Side-chain replacements in an antibody Fv designed against a DUF1493 family protein

The target is a DUF1493 family protein from Weeksellaceae, possibly a single domain of it. The site combines a hydrophobic helical face (F76, F79, I80, W82, L83, F84), a loop (F71 to T75) and an acidic flank (D41, D44, E47, E50, D68).

Target sequence: MLHFKIINNPTEEDVILFFKQHGAYSDRDGIHTVLNTTDRDYLDLIEMFEEFFTIFNLIKNPEDFDVDKYFYEQTFSDFIKWLFCIKNKNLPVYPPITIAHMIEVVKRKEWFEPE

Starting Fv: VH: DVQLQESGPSLVKPSQTLSLTCSVTGDSLSSILWSWIRKFPGNRLEYMGYVDINDDTYYNPSLKSRISITRDTSKNQYYLDLNSVTTEDTATYYCANFPVDYWGQGTLVTVSA VL: DIVLTQSPATLSVTPGNSVSLSCRASQSVQQMLHWYQQKSHESPRLLIKYASKRESGIPSRFRGRGRGTRFRLSINSVETEDFGMYFCQQFFPQPFTFGGGTKLEIK

Computed backbone of the complex, before any changes:
Amino acid sequence: MLHFKIINNPTEEDVILFFKQHGAYSDRDGIHTVLNTTDRDYLDLIEMFEEFFTIFNLIKNPEDFDVDKYFYEQTFSDFIKWLFCIKNKNLPVYPPITIAHMIEVVKRKEWFEPE
Amino acid sequence: DVQLQESGPSLVKPSQTLSLTCSVTGDSLSSILWSWIRKFPGNRLEYMGYVDINDDTYYNPSLKSRISITRDTSKNQYYLDLNSVTTEDTATYYCANFPVDYWGQGTLVTVSA
Amino acid sequence: DIVLTQSPATLSVTPGNSVSLSCRASQSVQQMLHWYQQKSHESPRLLIKYASKRESGIPSRFRGRGRGTRFRLSINSVETEDFGMYFCQQFFPQPFTFGGGTKLEIK
């Protein structure tokens, strides 16, 4: 069970600091840093979102947040293409979840879908 | 639905060839890899290889040139031949379709003098 | 070859409790990972395909999560029929490999 102090009246700086402390803030990209990338450890990413929703008190049950919804979902067709060395040319592009998006989620006090 | 059933000897002597048959019944239109998998004592599973719908094969490099998997579409059967067996080849052998999950019941093959 | 490391090797649980089984890949397998259940004297049964999709007829108490190198199989409120061996299997790339298994047994 994670022990975190809930932040009342959170600010943009509180959100930025959260992601810096998790090593998820890129100095190059700033608040446009993308969180739902394949080069992050997926289970660590789930845990980070759970902590975020807990600390900012945004979801009744943070462990029910479905991170998979924001990644490309591989199919049997992808396996076939890989097996025969056929490139996937038209993979769907999922909307990025950025730190800027998470700042807006905190401002609105509710989760909403990235564009 | 697809059903698979292994048949063949339960005892093979070292240095001989282990030969097994997988009999397939039912509609398997979504299955593309006709596979052999074995389970060693101690619950370790090994994917041995497959033959595909074009009769092209892939063999696990750990089996080197000892393995052959072939298919006879007229009999709805495919086959495993494993040459030069040793006691280390003692295992339960399964035929299976992949990625669609239809497995045979498995057949224990003991390699012993 | 990709090594799949399953932990724990054995998990003793009282029916009604929930458990989580781990599978770790030596390199990324994306979502190309299946979970199988094998009970004594039975063939393996596919539970979860592509890391998270339940196979038809599999109860909702089974949940797969994971992507890349770390995967989990959760069983909420274990039932007596759930005891047996659990294997993860990757199919990206060849050779396809299995984990060493987790034995789920009654406490």

Residues are numbered sequentially along each chain, not by an antibody convention. All structures and binding effects are model predictions, and experiments might show otherwise. Each mutant is made from and compared with the incumbent, the best design so far.

Mutant 1. Light-chain P93→G leaves the score essentially unchanged, and the incumbent stays. In CDR-L3, proline rests against target W82, whereas glycine only grazes it. Neither this contact nor the rigidity of proline appears to matter much.

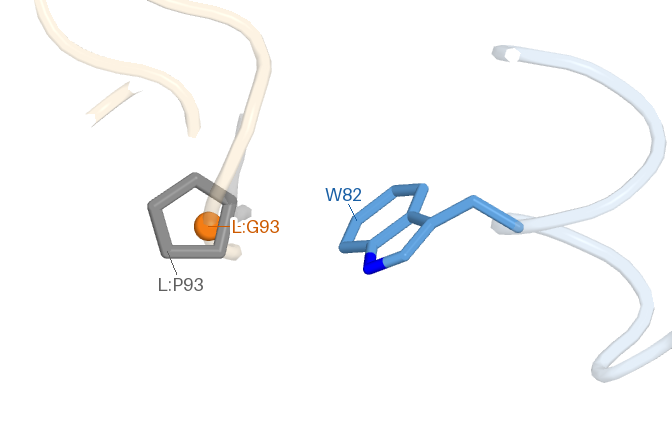
Light-chain P93→G near target W82, with the old side chain gray, the new one orange and target residues blue. Only one of the repeated predictions is pictured each time, with dashes for its possible hydrogen bonds; only those that persist from model to model count as bonds in the text.

Mutant 2. Light-chain F96→L is inferior by the score and is discarded. The CDR-L3 phenylalanine lies against target F79 and W82, but leucine keeps no stable contact. Hydrophobicity alone seems insufficient, and the reach and flat face of a ring probably suit these two aromatics better.

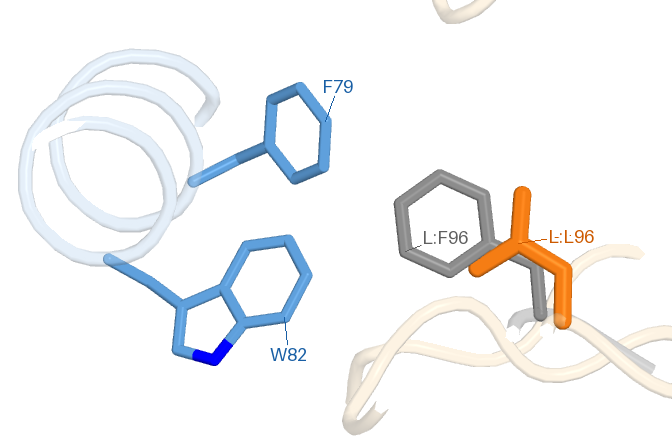
Light-chain F96→L with target F79 and W82.

Mutant 3. Combining light-chain S52→W, K53→T and Q94→W gives a far inferior score, so none is kept. Previously, S52 skims target D68, K53 forms a salt bridge with target E73, and Q94 brushes target W82 and L83. The mutant cannot be placed with confidence. Added bulk or lost charge could be responsible, but the three effects cannot be separated.

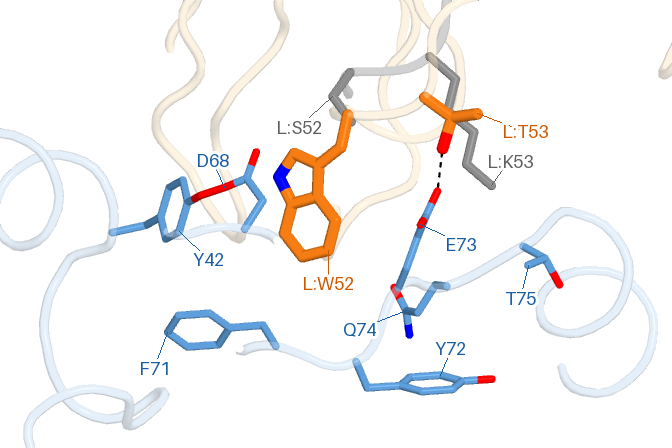
Light-chain S52→W and K53→T near target D68, E73 and the surrounding loop.

Mutant 4. Heavy-chain Y50→K is far inferior by the score and is dropped. This CDR-H2 tyrosine makes only glancing contact with target L83, yet the lysine mutant has no reliable binding orientation. So small a contact does not explain the result; a large aromatic may be needed to support the neighbouring loops.

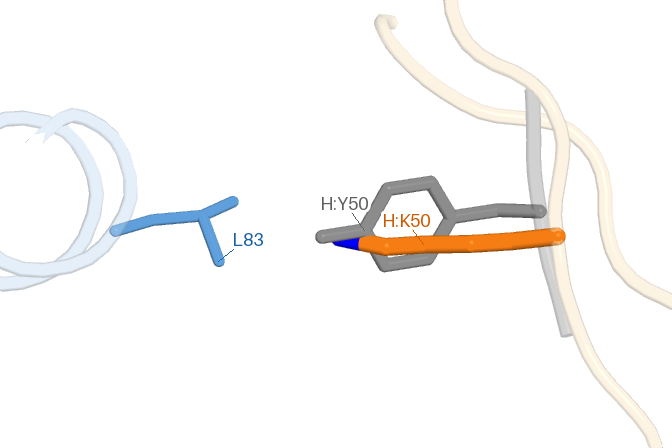
Heavy-chain Y50→K beside target L83.

Mutant 5. With light-chain Y50→N, the score is far inferior and the incumbent stands. The CDR-L2 tyrosine lightly touches target T75 and F76, and with asparagine the complex becomes uncertain. The shorter side chain may fail to fill the space beside the target loop.

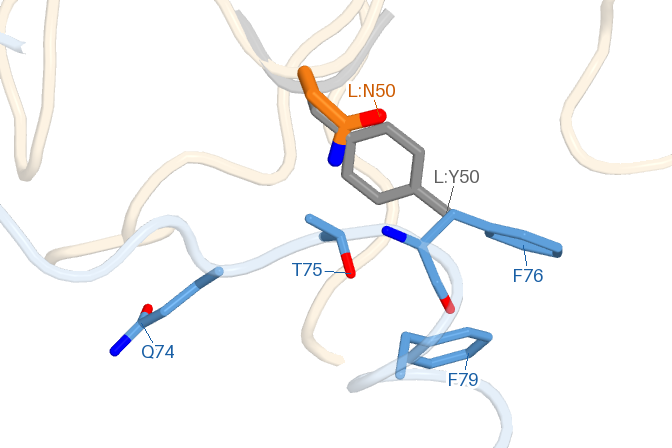
Light-chain Y50→N with target Q74, T75, F76 and F79.

Mutant 6. Light-chain Q31→L proves far inferior by the score and is not retained. In CDR-L1, glutamine lies against target Q74 and forms reciprocal hydrogen bonds with it, each side chain engaging the other's backbone. Leucine cannot supply the side-chain bond, which plausibly explains why no dependable arrangement emerges.

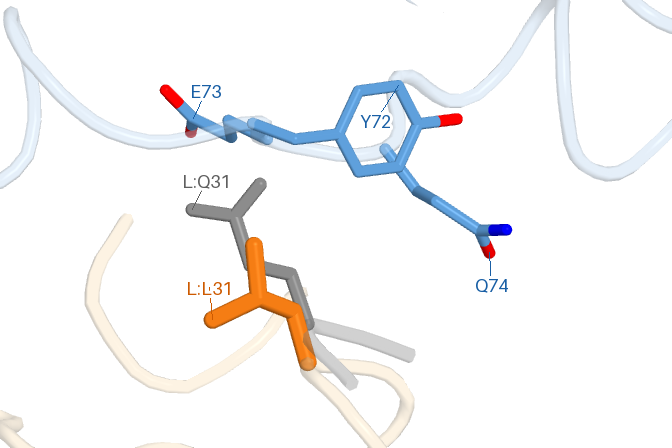
Light-chain Q31→L with target Y72, E73 and Q74.

Mutant 7. Light-chain Q94→K is superior by the score and becomes the incumbent. Where glutamine only brushes target W82 and L83, lysine settles against W82, as suits a long, cationic side chain beside an indole ring. Light-chain Y50 also comes to rest on target F76, and light-chain K53 exchanges its salt bridge with target E73 for a hydrogen bond to the target Q74 backbone. The gain may therefore be distributed.

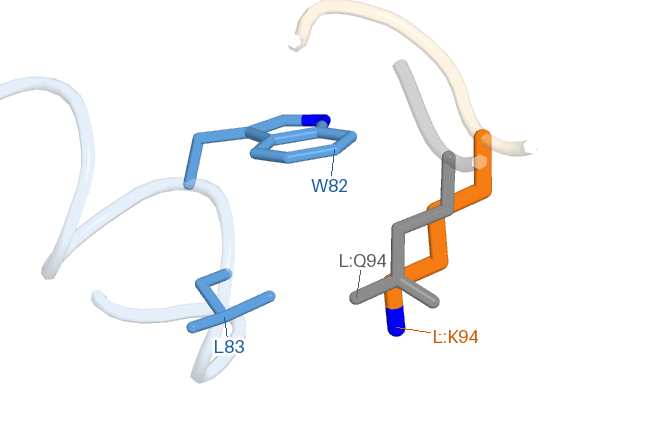
Light-chain Q94→K with target W82 and L83.

Mutant 8. For heavy-chain F98→E, the score is far inferior, and the replacement is discarded. The CDR-H3 phenylalanine contacts target F79, while the glutamate mutant has no well-defined placement. The likely cost is a carboxylate introduced beside a hydrophobic surface.

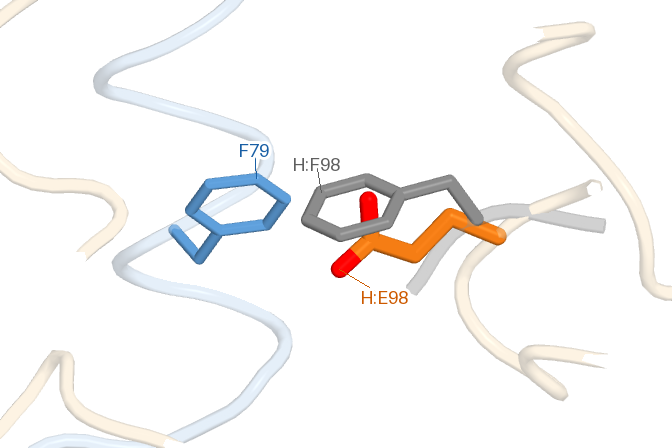
Heavy-chain F98→E beside target F79.

Mutant 9. Light-chain Y50→R is level with the incumbent by the score and is not adopted. Tyrosine covers target T75 and F76; arginine keeps the T75 contact and hydrogen-bonds to the target Q74 backbone. Light-chain K53 gives up its own bond to that backbone and returns to target E73. Set beside the asparagine result, this suggests that reach matters more than aromaticity here.

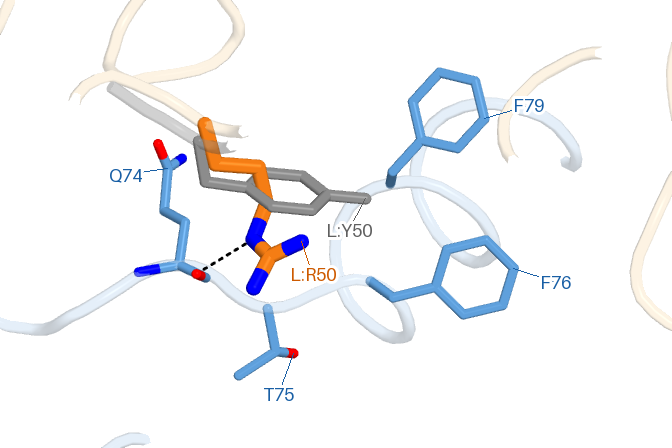
Light-chain Y50→R with target Q74, T75, F76 and F79.

Mutant 10. Light-chain S52→N yields a superior score and is carried forward. Serine has no persistent contact, but the longer asparagine hydrogen-bonds to target D68 and E73, its amide being a suitable donor for acidic residues. Light-chain K53 regains its salt bridge with target E73, and light-chain R63 bonds to the target E63 backbone. The added polar network probably underlies the improvement.

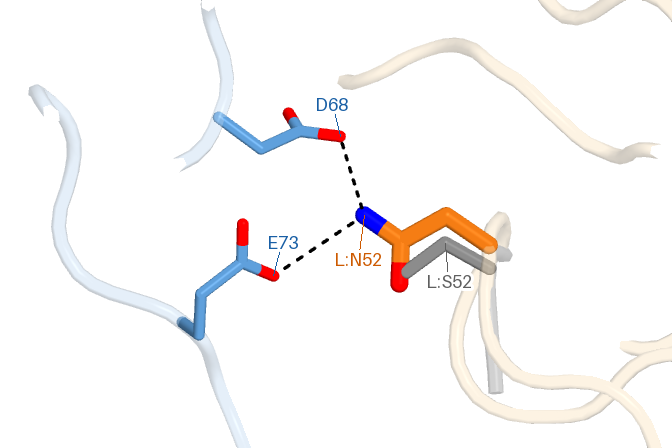
Light-chain S52→N with target D68 and E73.

Mutant 11. Heavy-chain D52→L and F98→L, together with light-chain P93→G, leave the score about the same, and none is adopted. Heavy-chain L52 contacts target L83 and F84, where aspartate only skims F84, and L98 preserves the contact with target F79. Light-chain G93 loses a faint contact with target W82, which light-chain F92 also leaves as K94 settles back against it. Gains and losses may cancel.

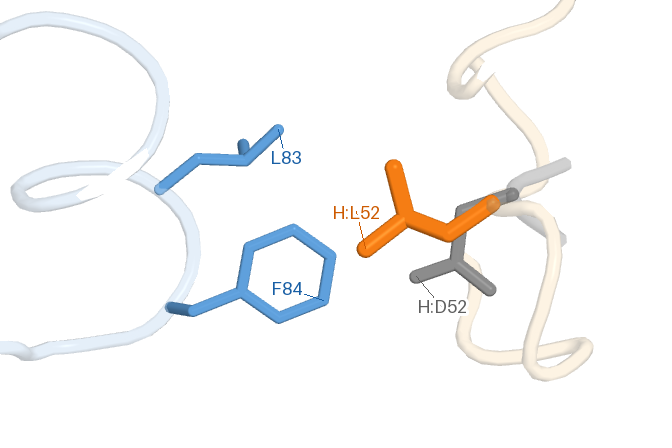
Heavy-chain D52→L with target L83 and F84.

Mutant 12. Heavy-chain Y50→W ties with the incumbent by the score, so tyrosine stays. Both rings only graze target L83. Elsewhere, light-chain K94 gains contact with target W82, and light-chain R63 loses its hydrogen bond. Tolerance of tryptophan but not lysine is consistent with a structural role for an aromatic here.

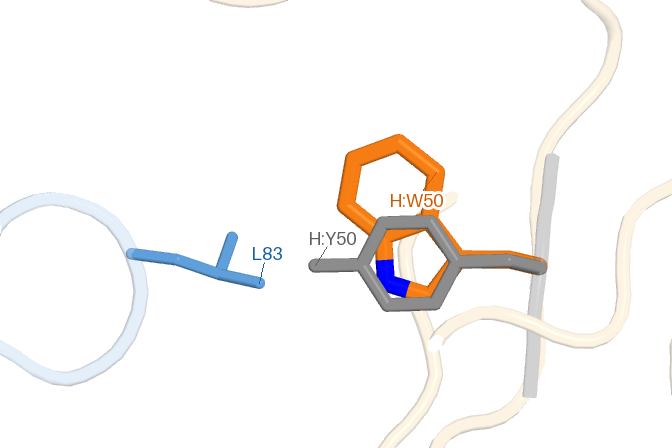
Heavy-chain Y50→W beside target L83.

Mutant 13. The heavy-chain combination D52→L, I53→F and F98→L is superior by the score, and all three enter the incumbent. L52 rests on target F84, and F53 just reaches it, whereas isoleucine has no stable contact. L98 no longer holds target F79, while light-chain K94 meets target W82. A more hydrophobic CDR-H2 plausibly suits F84. Mutant 11 shares both leucines without a gain, which hints at a role for F53, but it also carries light-chain G93, so no replacement is isolated.

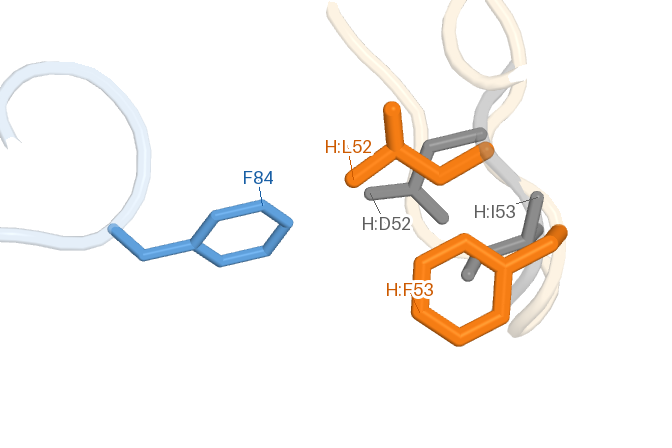
Heavy-chain D52→L and I53→F beside target F84.

Mutant 14. Together, light-chain Y50→R, N52→L and F96→Y are far inferior by the score and are discarded. The original residues contact target T75 and F76, D68 and E73, and F79 and W82, respectively; the mutant has no trustworthy placement. Arginine was tolerated alone, so suspicion falls on the lost asparagine hydrogen bonds or the added tyrosine hydroxyl, though the replacements may also interact.

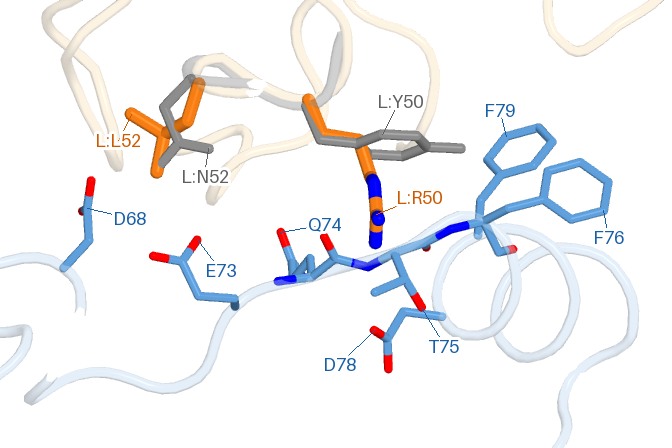
Light-chain Y50→R and N52→L, laid onto the earlier design's pose, near target D68, E73, T75 and F76.

Mutant 15. The score for light-chain Q31→Y is far inferior, and glutamine remains. By now it hydrogen-bonds to target E73 as well as Q74, and with tyrosine the binding orientation is unresolved. Since both leucine and tyrosine fare badly, the position appears to need the size and bonding geometry of the glutamine amide.

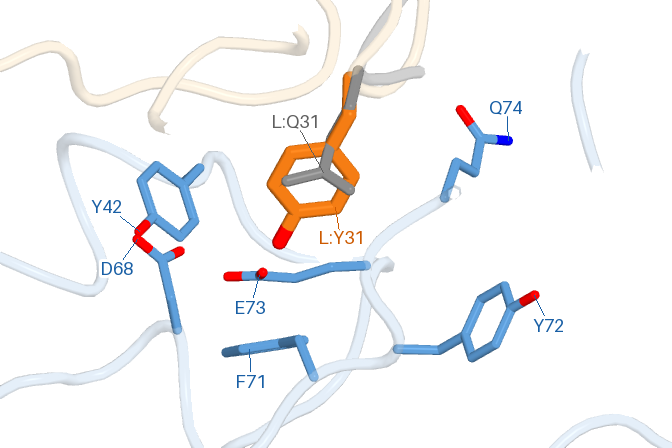
Light-chain Q31→Y with target Y72, E73, Q74 and nearby residues.

Mutant 16. Light-chain F92→S makes no appreciable difference to the score and is not kept. Serine, like phenylalanine, contacts target W82, so the ring at this CDR-L3 position seems dispensable.

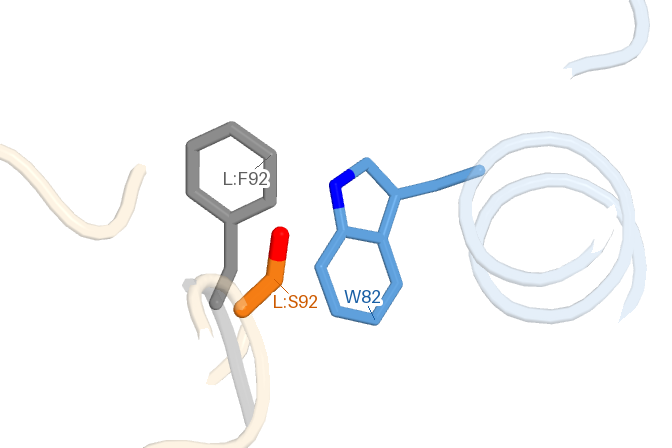
Light-chain F92→S beside target W82.

Mutant 17. Heavy-chain L33→E is far inferior by the score, leaving the incumbent in place. The CDR-H1 leucine sits against target F79 and L83, but glutamate holds neither, and heavy-chain I32 also loses target F76 and I80. New contacts from heavy-chain Y50 and L98 do not compensate. The charge probably pushes this loop off the hydrophobic face.

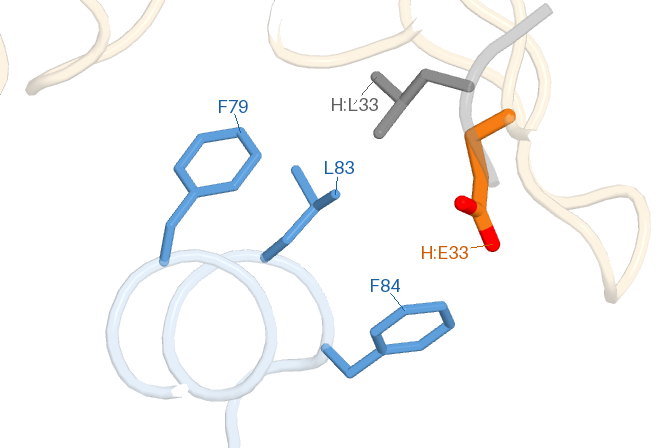
Heavy-chain L33→E with target F79, L83 and F84.

The best design is mutant 13, carrying light-chain S52→N and Q94→K and heavy-chain D52→L, I53→F and F98→L. It is far superior to the start by the score, and its predicted interface is moderately confident.

Final Fv: VH: DVQLQESGPSLVKPSQTLSLTCSVTGDSLSSILWSWIRKFPGNRLEYMGYVLFNDDTYYNPSLKSRISITRDTSKNQYYLDLNSVTTEDTATYYCANLPVDYWGQGTLVTVSA VL: DIVLTQSPATLSVTPGNSVSLSCRASQSVQQMLHWYQQKSHESPRLLIKYANKRESGIPSRFRGRGRGTRFRLSINSVETEDFGMYFCQQFFPKPFTFGGGTKLEIK

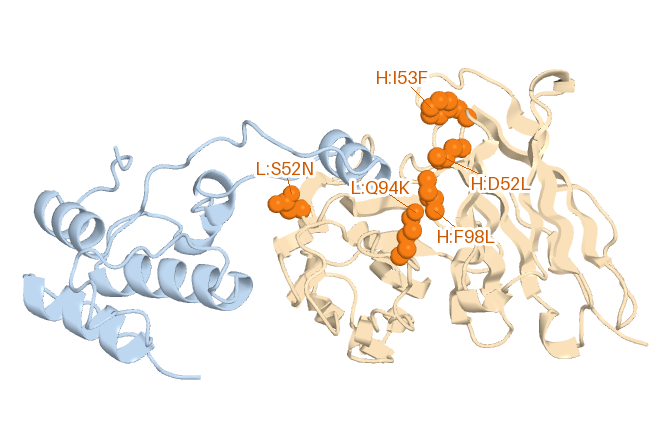
The final complex, with the target pale blue, the binder pale orange and side chains that differ from the start as orange spheres.

On the target's helical face, the predictions favor nonpolar side chains: heavy-chain I32, L33 and P99 over F76, F79, I80 and L83, and a hydrophobic CDR-H2 beside F84. They favor phenylalanine at light-chain 96, against target F79 and W82, lysine at light-chain 94, and an aromatic at heavy-chain 50. Light-chain 92 and 93 are permissive.

At the target loop, they favor hydrogen-bonding amides, with light-chain Q31 engaging E73 and Q74 and light-chain N52 engaging D68 and E73, together with a long side chain at light-chain 50. Light-chain K53 and framework R65, R67, R70 and R72 form modelled salt bridges with the target's acidic residues, although the arginines were never varied.

The predictions disfavor glutamate at heavy-chain 33 or 98, lysine at heavy-chain 50, leucine or tyrosine at light-chain 31, and shortening light-chain Y50 or F96. Even a residue that hardly contacts the target may be costly to replace.